The target is a bacterial vesicle transport v-SNARE N-terminal domain-containing protein.

Target sequence: MRTSGFTGIPGDNAMSIRTIAKDLYRLRREVEQLEKEIRTVPVEKQEEVKTRLRKQRAELERVQRMLDGAKEKPAYRIPR

Starting nanobody, numbered sequentially along the chain: EVQLVESGGGLVQAGGSLRLSCVASGITYDKFAMAWYRQPPGNERDWVATIIGGRTGEADSVKGRFTVSRDNAKNTLYLQMNSLEPEDTATYYCWDLRQFIWGQGTLVTVSS

In silico complex, binder last:
Amino acid sequence: MRTSGFTGIPGDNAMSIRTIAKDLYRLRREVEQLEKEIRTVPVEKQEEVKTRLRKQRAELERVQRMLDGAKEKPAYRIPR
Amino acid sequence: EVQLVESGGGLVQAGGSLRLSCVASGITYDKFAMAWYRQPPGNERDWVATIIGGRTGEADSVKGRFTVSRDNAKNTLYLQMNSLEPEDTATYYCWDLRQFIWGQGTLVTVSS
Repeated sequence: MRTSGFTGIPGDNAMSIRTIAKDLYRLRREVEQLEKEIRTVPVEKQEEVKTRLRKQRAELERVQRMLDGAKEKPAYRIPR
Repeated sequence: EVQLVESGGGLVQAGGSLRLSCVASGITYDKFAMAWYRQPPGNERDWVATIIGGRTGEADSVKGRFTVSRDNAKNTLYLQMNSLEPEDTATYYCWDLRQFIWGQGTLVTVSS
């Protein structure tokens, strides 16, 4: 249930091809930037960067799983 | 290891047409998830079109003018570009959505 604190949620129950592509591009760039950033930030900022990196990697993986599901042969069903 | 090679770019007059190709090696039909991006001079890369499996989508700025398609037998992604405008001038890249691999890019220059 809910949901306070984050929006932009679940309104995307059927992620479109445009959304998948844009999200993968954005998330990959963000992960790459964070991976580069962790090599140069001061020690006291490393935990913050590691936390953001873990979150973005999890989101990237989630979107990639959507890609795998979209690749499977769709069921021959007419939605109700 | 996936390799992507774009071709088909060049100089074309406004209103003209061009077809870009991206030959992919190491990709199977069921894993074919690719996109075209373009990078205008001095700007960030912009999404142009995507194909995942048999489904396609194009950016609003090119919808109706550009069509993405594929030839599964040749593992080749195409971008048919019609009614070209000077603002379409950019280096066009194909991108593998699964492996996060880019091709080298092919330059499209549209003159008025």

Every structure and outcome here is a model's prediction, and none has been tested in an experiment.

How would you rate Asp30 to Glu, in the binder's CDR1: does it help, hurt or make no difference? It is predicted to help. Asp30 only grazes the target's Lys71, and Glu30 does the same. Glutamate keeps the negative charge and reaches one carbon farther, but it makes no new contact that would explain the gain. This candidate becomes the parent, the best design so far and the one on which the next change is made.

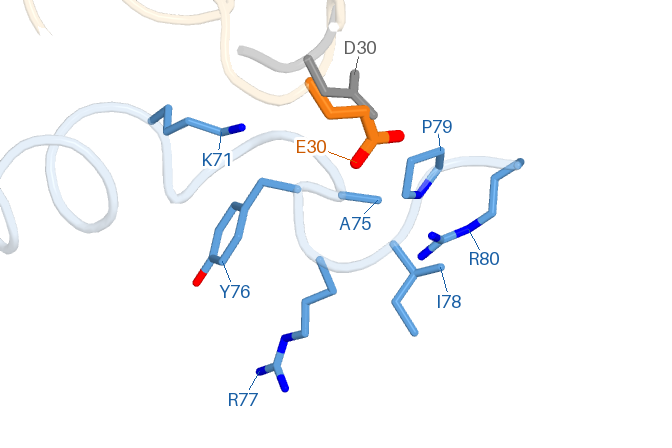
Asp30 to Glu, with the old side chain in gray, the new one in orange, and the target's Lys71 and Ala75 through Arg80 in blue. In every panel, a dashed line is a polar contact in that particular model; some don't hold up in repeat predictions, and the text doesn't count them.

Does Glu30 to Tyr strengthen the binder's hold on the target? No, predicted binding stays roughly where it was. The tyrosine has no steady contact, so the faint touch on the target's Lys71 is gone, while elsewhere the binder's Glu58 gains a backbone hydrogen bond with the target's Arg18. Since an uncharged ring does about as well as glutamate, negative charge does not seem essential here. The parent keeps Glu30.

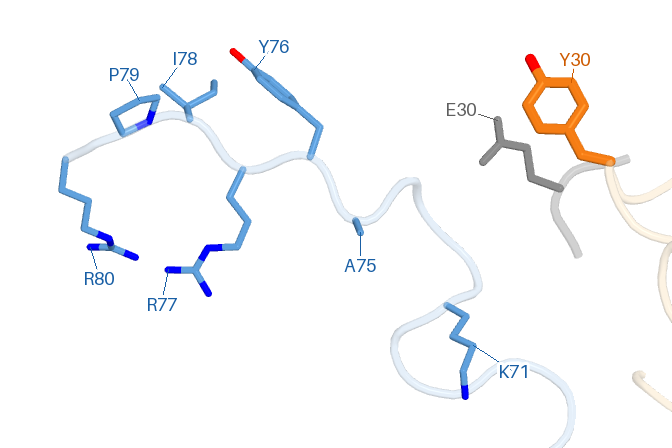
Glu30 to Tyr, shown with the target's Lys71 and Ala75 through Arg80.

Is the candidate with Trp95 to Gln, in CDR3, an improvement over the parent? No, it is a predicted step backward. Trp95 lays its broad ring against Leu24 and Tyr25 on a target helix, whereas the smaller, polar glutamine just brushes Tyr25. Its neighbours in the binder suffer too: Leu97 comes away from the target's Leu24, and Phe100 from Gln64. The tryptophan probably both covers a hydrophobic surface and supports the loop around it, and it stays.

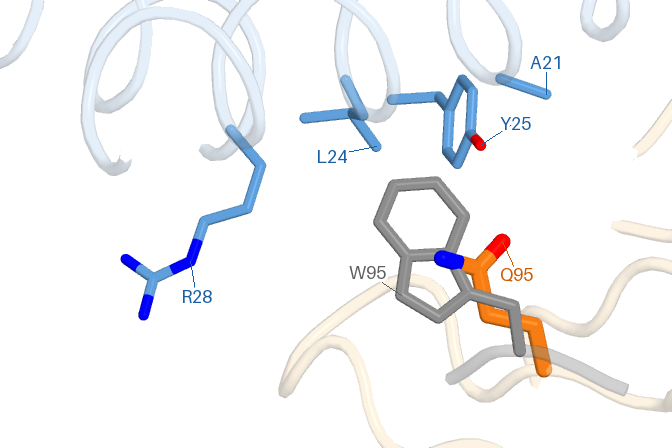
Trp95 to Gln, shown with the target's Ala21, Leu24, Tyr25 and Arg28.

Is it an upgrade to combine Arg55 to Leu in CDR2 with Phe100 to Tyr in CDR3? No, the model predicts a large downgrade. In the parent, Arg55 rests against the target's Ile17, and Phe100 sits among Leu24, Arg28, Leu60 and Gln64. The candidate cannot be placed on the target with confidence, so we have no new contacts to read. A hydroxyl on the ring could be awkward among those leucines, or the shorter, uncharged side chain could unsettle CDR2, but we cannot separate the two. Neither change is kept.

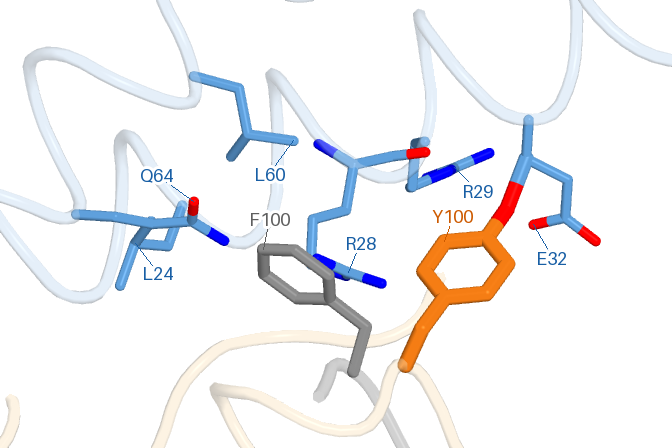
Phe100 to Tyr, shown with target residues including Leu24, Arg28, Leu60 and Gln64.

Would Leu97 to Asn, also in CDR3, be a gain or a loss for binding? A large loss, by the prediction. The parent's Leu97 nestles against the target's Leu24 and Leu67 and makes a backbone hydrogen bond with Gln64. With asparagine, no reliable bound arrangement emerges. The two side chains are similar in size, but an amide needs hydrogen-bond partners that leucine side chains cannot offer. This spot seems to need a well-fitting nonpolar group, and Leu97 remains.

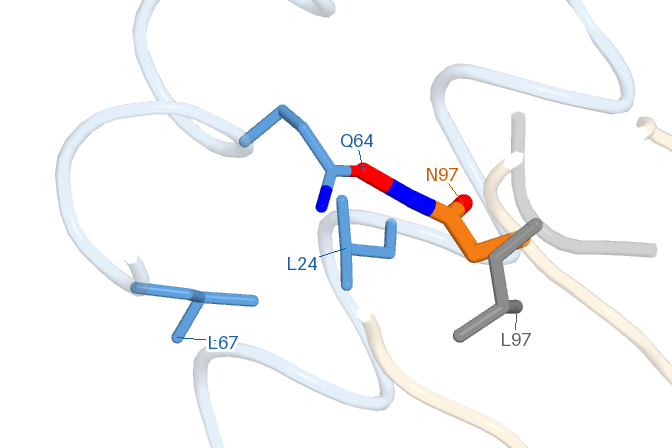
Leu97 to Asn, shown with the target's Leu24, Gln64 and Leu67.

Tell me, does pairing Arg98 to Ser with Phe100 to Met, both in CDR3, compromise binding? It doesn't; it is predicted to strengthen it. Arg98 lies against the target's Leu67, forms a salt bridge with Asp68 and has a backbone hydrogen bond with Gln64. Ser98 gives these up and hydrogen-bonds to Lys71. Met100 keeps the phenylalanine's packing against Leu24, Arg28 and Leu60, lets go of Gln64, and adds a backbone hydrogen bond with Arg28.

Other loops make new contacts as well: the binder's Lys31 meets the target's Glu72, Ala33 meets Lys71, and Arg55 meets Ala75. Less bulk and more flexibility in CDR3 may let the whole binder settle differently, although neither change can take the credit alone. Notice that a design can lose a salt bridge and still come out ahead. Both changes pass into the new parent.

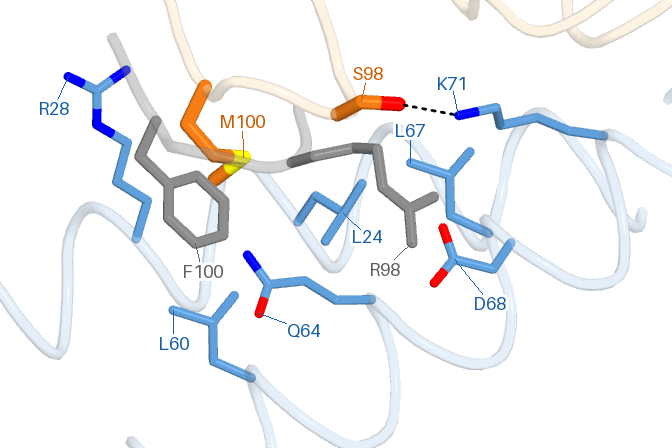
Arg98 to Ser and Phe100 to Met, shown with the target's Leu24, Arg28, Leu60, Gln64, Leu67, Asp68 and Lys71.

How would you rate Ala33 to Gln in CDR1 together with Met100 to Leu in CDR3? They are predicted to hurt badly. Gln33 keeps the alanine's contact with the target's Lys71 and also reaches Leu67. Leu100 still meets Arg28 and Leu60, but loses Leu24 and the backbone hydrogen bond with Arg28. Elsewhere, the binder's Ser98 gains a backbone hydrogen bond with Gln64, while its Lys31 loses both packing and a salt bridge with the target's Glu72. The longer glutamine may push CDR1 out of place, or the branched leucine may fit less well than methionine. The blame cannot be divided, and both are dropped.

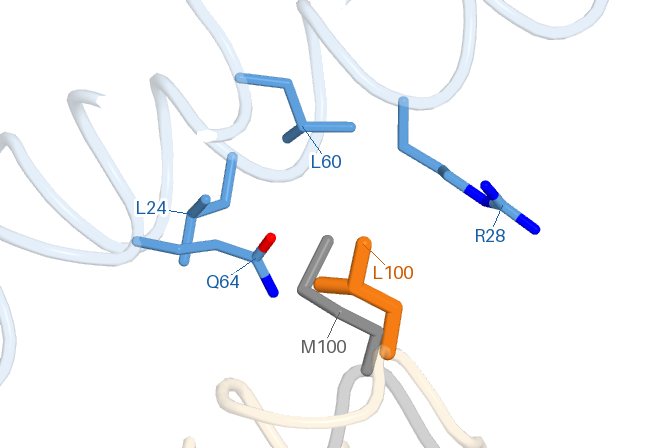
Met100 to Leu, shown with the target's Leu24, Arg28, Leu60 and Gln64.

Does Gly54 to Ala, in CDR2, tighten the binder's hold? No, computed binding stays about where it was. The glycine skims the target's Ala75, and the alanine makes no lasting contact. The binder's Arg55 is also no longer close to the target's like-charged Lys73, with no evident benefit. The loop seems to have room for a methyl group but no use for it, so Gly54 stays.

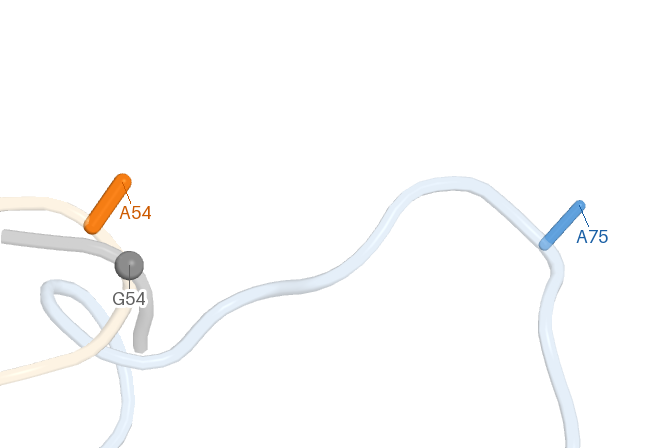
Gly54 to Ala, shown with the target's Ala75.

Is the candidate carrying Lys31 to Leu in CDR1 and Gly54 to Ser in CDR2 an improvement over the parent? No, it is predicted to be a long step backward. Lys31 lies along the target's Lys71 and Glu72 and forms a salt bridge with the latter, while Gly54 hardly reaches Ala75. The model finds no convincing way to seat this candidate. Leucine cannot pair with a charge, and position 54 has already tolerated alanine, so suspicion falls on losing the lysine. Serine has not been tried alone, however, so that remains an inference. The parent is unchanged.

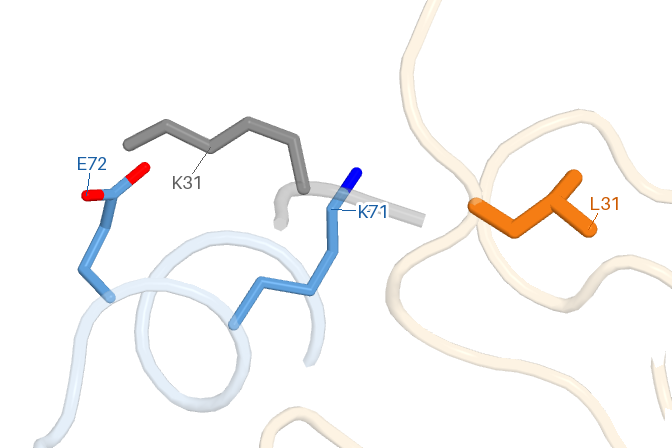
Lys31 to Leu, with the variant laid onto the earlier design's pose beside the target's Lys71 and Glu72.

Is Phe32 to Asn, in CDR1, an upgrade? No, it is a predicted downgrade. Phe32 makes only glancing contact with the target's Lys71, and Asn32 makes none that holds. The larger differences are elsewhere: the binder's Lys31 loses its packing and salt bridge with the target's Glu72, and Arg55 leaves Ala75. A residue can matter while hardly touching the target, and this ring probably braces the loop that presents Lys31. Phe32 is retained.

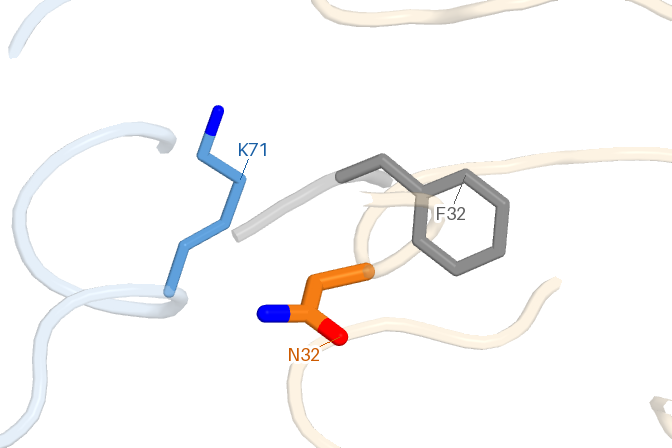
Phe32 to Asn, shown with the target's Lys71.

Would Gly57 to Asp, in CDR2, be a gain or a loss? A predicted gain. Glycine, with no side chain, only just reaches the target's Ile17. Aspartate packs against Ile17 and Arg18 and forms a salt bridge with that arginine, so it plausibly fills unused space with a complementary charge. The binder's Arg55 also loses its contact with Ala75 and its closeness to Lys73. Relief from that like charge brought no gain with Gly54 to Ala, which makes the aspartate's own contacts the likelier explanation. Asp57 joins the parent.

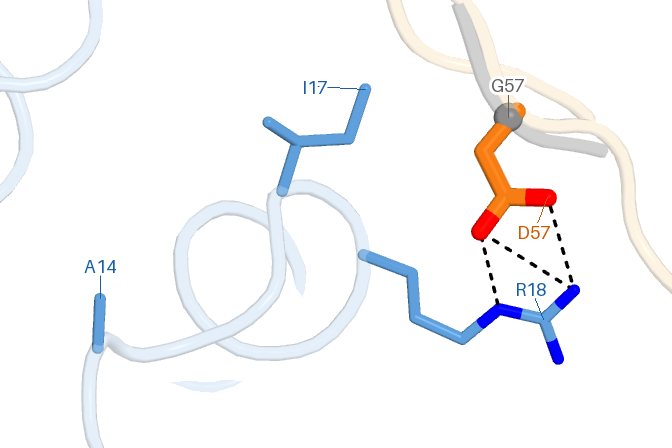
Gly57 to Asp, shown with the target's Ala14, Ile17 and Arg18.

Tell me, does Leu97 to Phe, in CDR3, compromise binding? Yes, predicted binding is severely compromised. Leucine fits against the target's Ala21, Leu24 and Leu67, and phenylalanine keeps Ala21 and Leu24 but misses Leu67. Around it, the binder's Trp95 loses the target's Leu24 and Tyr25, and Met100 loses Leu24. The larger, rigid ring seems to wedge its neighbours off the helix. Taken with the asparagine result, this suggests that position 97 needs the right shape as well as hydrophobicity. Leu97 stays.

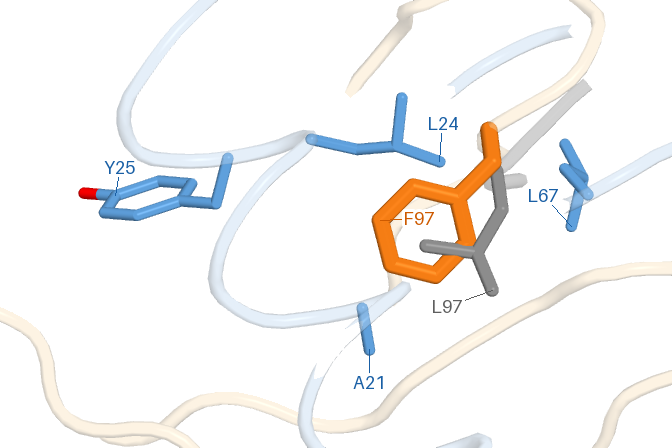
Leu97 to Phe, shown with the target's Ala21, Leu24, Tyr25 and Leu67.

How would you rate Arg55 to Tyr, in CDR2? Neutral, in the prediction. Tyrosine keeps the arginine's contact with the target's Ile17 and adds Lys73 and Ala75, while the binder's Ala33 slips off Leu67. Touching more of the target does not always make a better design. The result also suggests that position 55 can do without a positive charge, though it does not clear leucine in the earlier pair. The parent keeps Arg55.

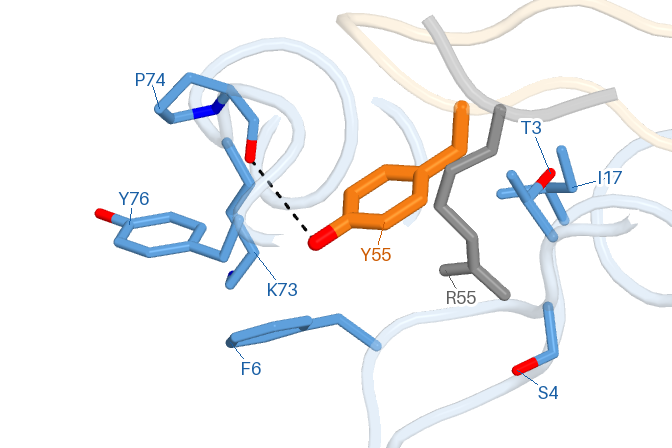
Arg55 to Tyr, shown with target residues including Phe6, Ile17, Lys73 and Tyr76.

Does Met100 to His, in CDR3, strengthen the hold on the target? No, modelled binding is roughly unchanged. In this parent, methionine touches the target's Leu24 and Arg28, and histidine keeps only Arg28. Giving up Leu24 from this position apparently costs little, so that loss alone is a poor explanation for the earlier candidate carrying Leu100. Met100 remains.

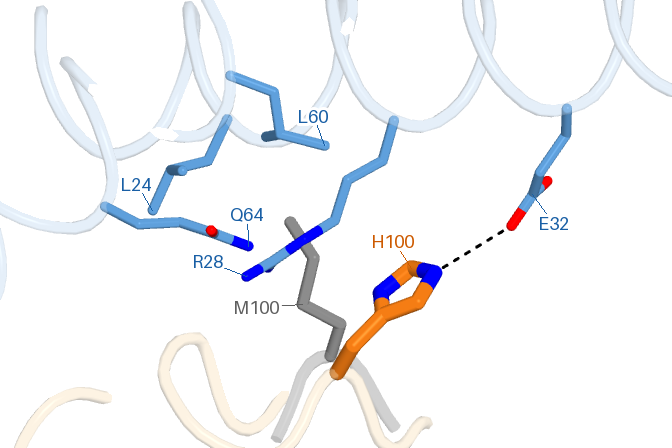
Met100 to His, shown with the target's Leu24, Arg28, Glu32, Leu60 and Gln64.

Is the candidate with Ala33 to Ser, in CDR1, an improvement over the parent? No, it is predicted to be on par. Both side chains sit against the target's Leu67 and Lys71. Serine is probably small enough to fit the same space, but its hydroxyl gains no hydrogen bond to the target. Ala33 stays.

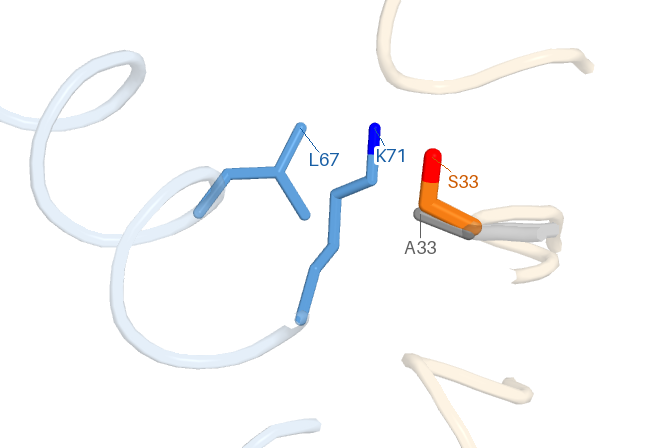
Ala33 to Ser, shown with the target's Leu67 and Lys71.

Is Ala33 to Ser an upgrade when Gln99 to Arg, in CDR3, comes with it? No, the prediction is more of a sidegrade. This time Ser33 keeps the target's Lys71 but not Leu67, and position 99 has no steady contact as either glutamine or arginine. Serine alone was neutral, so the arginine seems to add little, as we might expect of a charge without a partner. Neither change is carried forward.

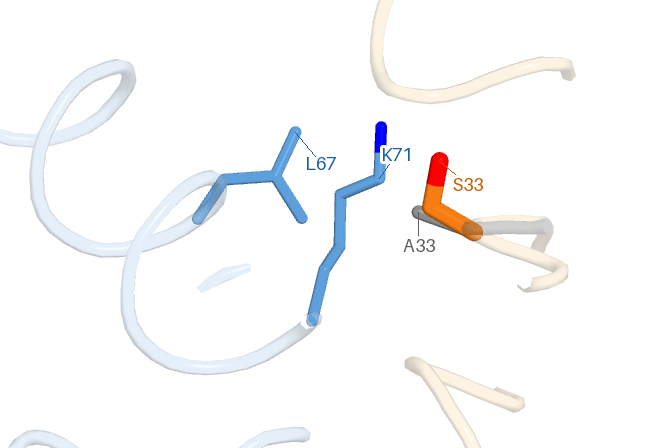
Ala33 to Ser in the paired candidate, shown with the target's Leu67 and Lys71.

Would Ile52 to Thr in CDR2, together with Ser98 to Val in CDR3, be a gain or a loss? A heavy predicted loss. Ile52 spans the target's Ile17, Ile20, Leu67, Ala70 and Lys71, and Ser98 hydrogen-bonds to Lys71. With both replaced, the model cannot settle on a trustworthy complex. Threonine brings a smaller, polar side chain to a largely hydrophobic patch, and valine lacks serine's hydroxyl. Either or both could be responsible, and the parent stands.

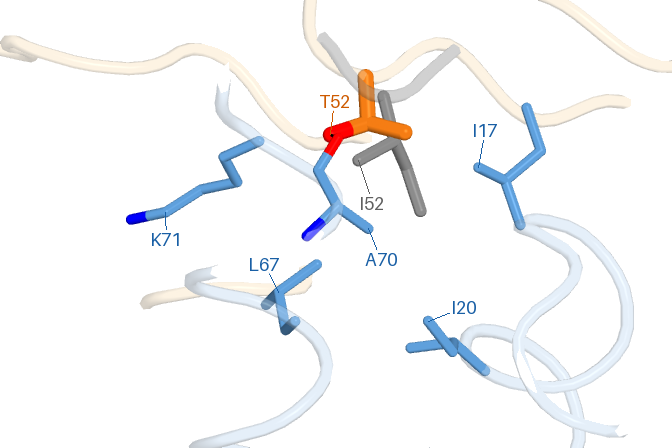
Ile52 to Thr, shown with the target's Ile17, Ile20, Leu67, Ala70 and Lys71.

The best design overall therefore carries Asp30 to Glu, Gly57 to Asp, Arg98 to Ser and Phe100 to Met. It is predicted to bind far better than the starting nanobody, although the modelled interface is only moderately confident.

Final sequence: EVQLVESGGGLVQAGGSLRLSCVASGITYEKFAMAWYRQPPGNERDWVATIIGGRTDEADSVKGRFTVSRDNAKNTLYLQMNSLEPEDTATYYCWDLSQMIWGQGTLVTVSS

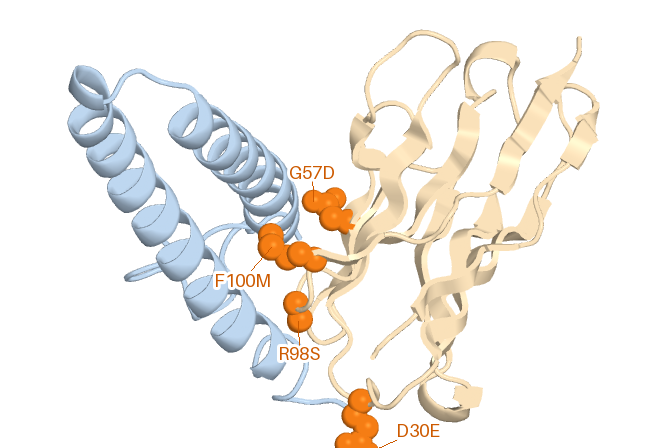
The whole final complex, with the target in pale blue, the binder in pale orange and the side chains that differ from the start as orange spheres.

So what does this target want from a binder? Above all, the predictions favor closely fitted nonpolar side chains on its helical face. The binder's Trp95 supplies a broad ring for the target's Leu24 and Tyr25, and Leu97 fits against Ala21, Leu24 and Leu67. Ile52 covers the patch around Ile17 and Ile20, though its importance is inferred from its contacts and a paired change. The framework takes part too, with Tyr37 and Trp102 on the target's Tyr25, and Trp47 on Arg18 and Lys22.

Around that core, the predictions favor polar groups with definite partners. The binder's Asp57 joins Asp60 in pairing with the target's Arg18, Glu44 pairs with Arg29, Ser98 hydrogen-bonds to Lys71, and Lys31, apparently supported by Phe32, pairs with Glu72. Position 30 does better with glutamate than aspartate, for reasons the contacts leave open. There is latitude for Tyr at 30 or 55, Ser at 33, Ala at 54, Arg at 99 and His at 100, though none brings a gain. The predictions argue against a smaller polar residue at 32 or 95, against either a polar side chain or a bulky ring at 97, and against changes that cost Lys31 its salt bridge.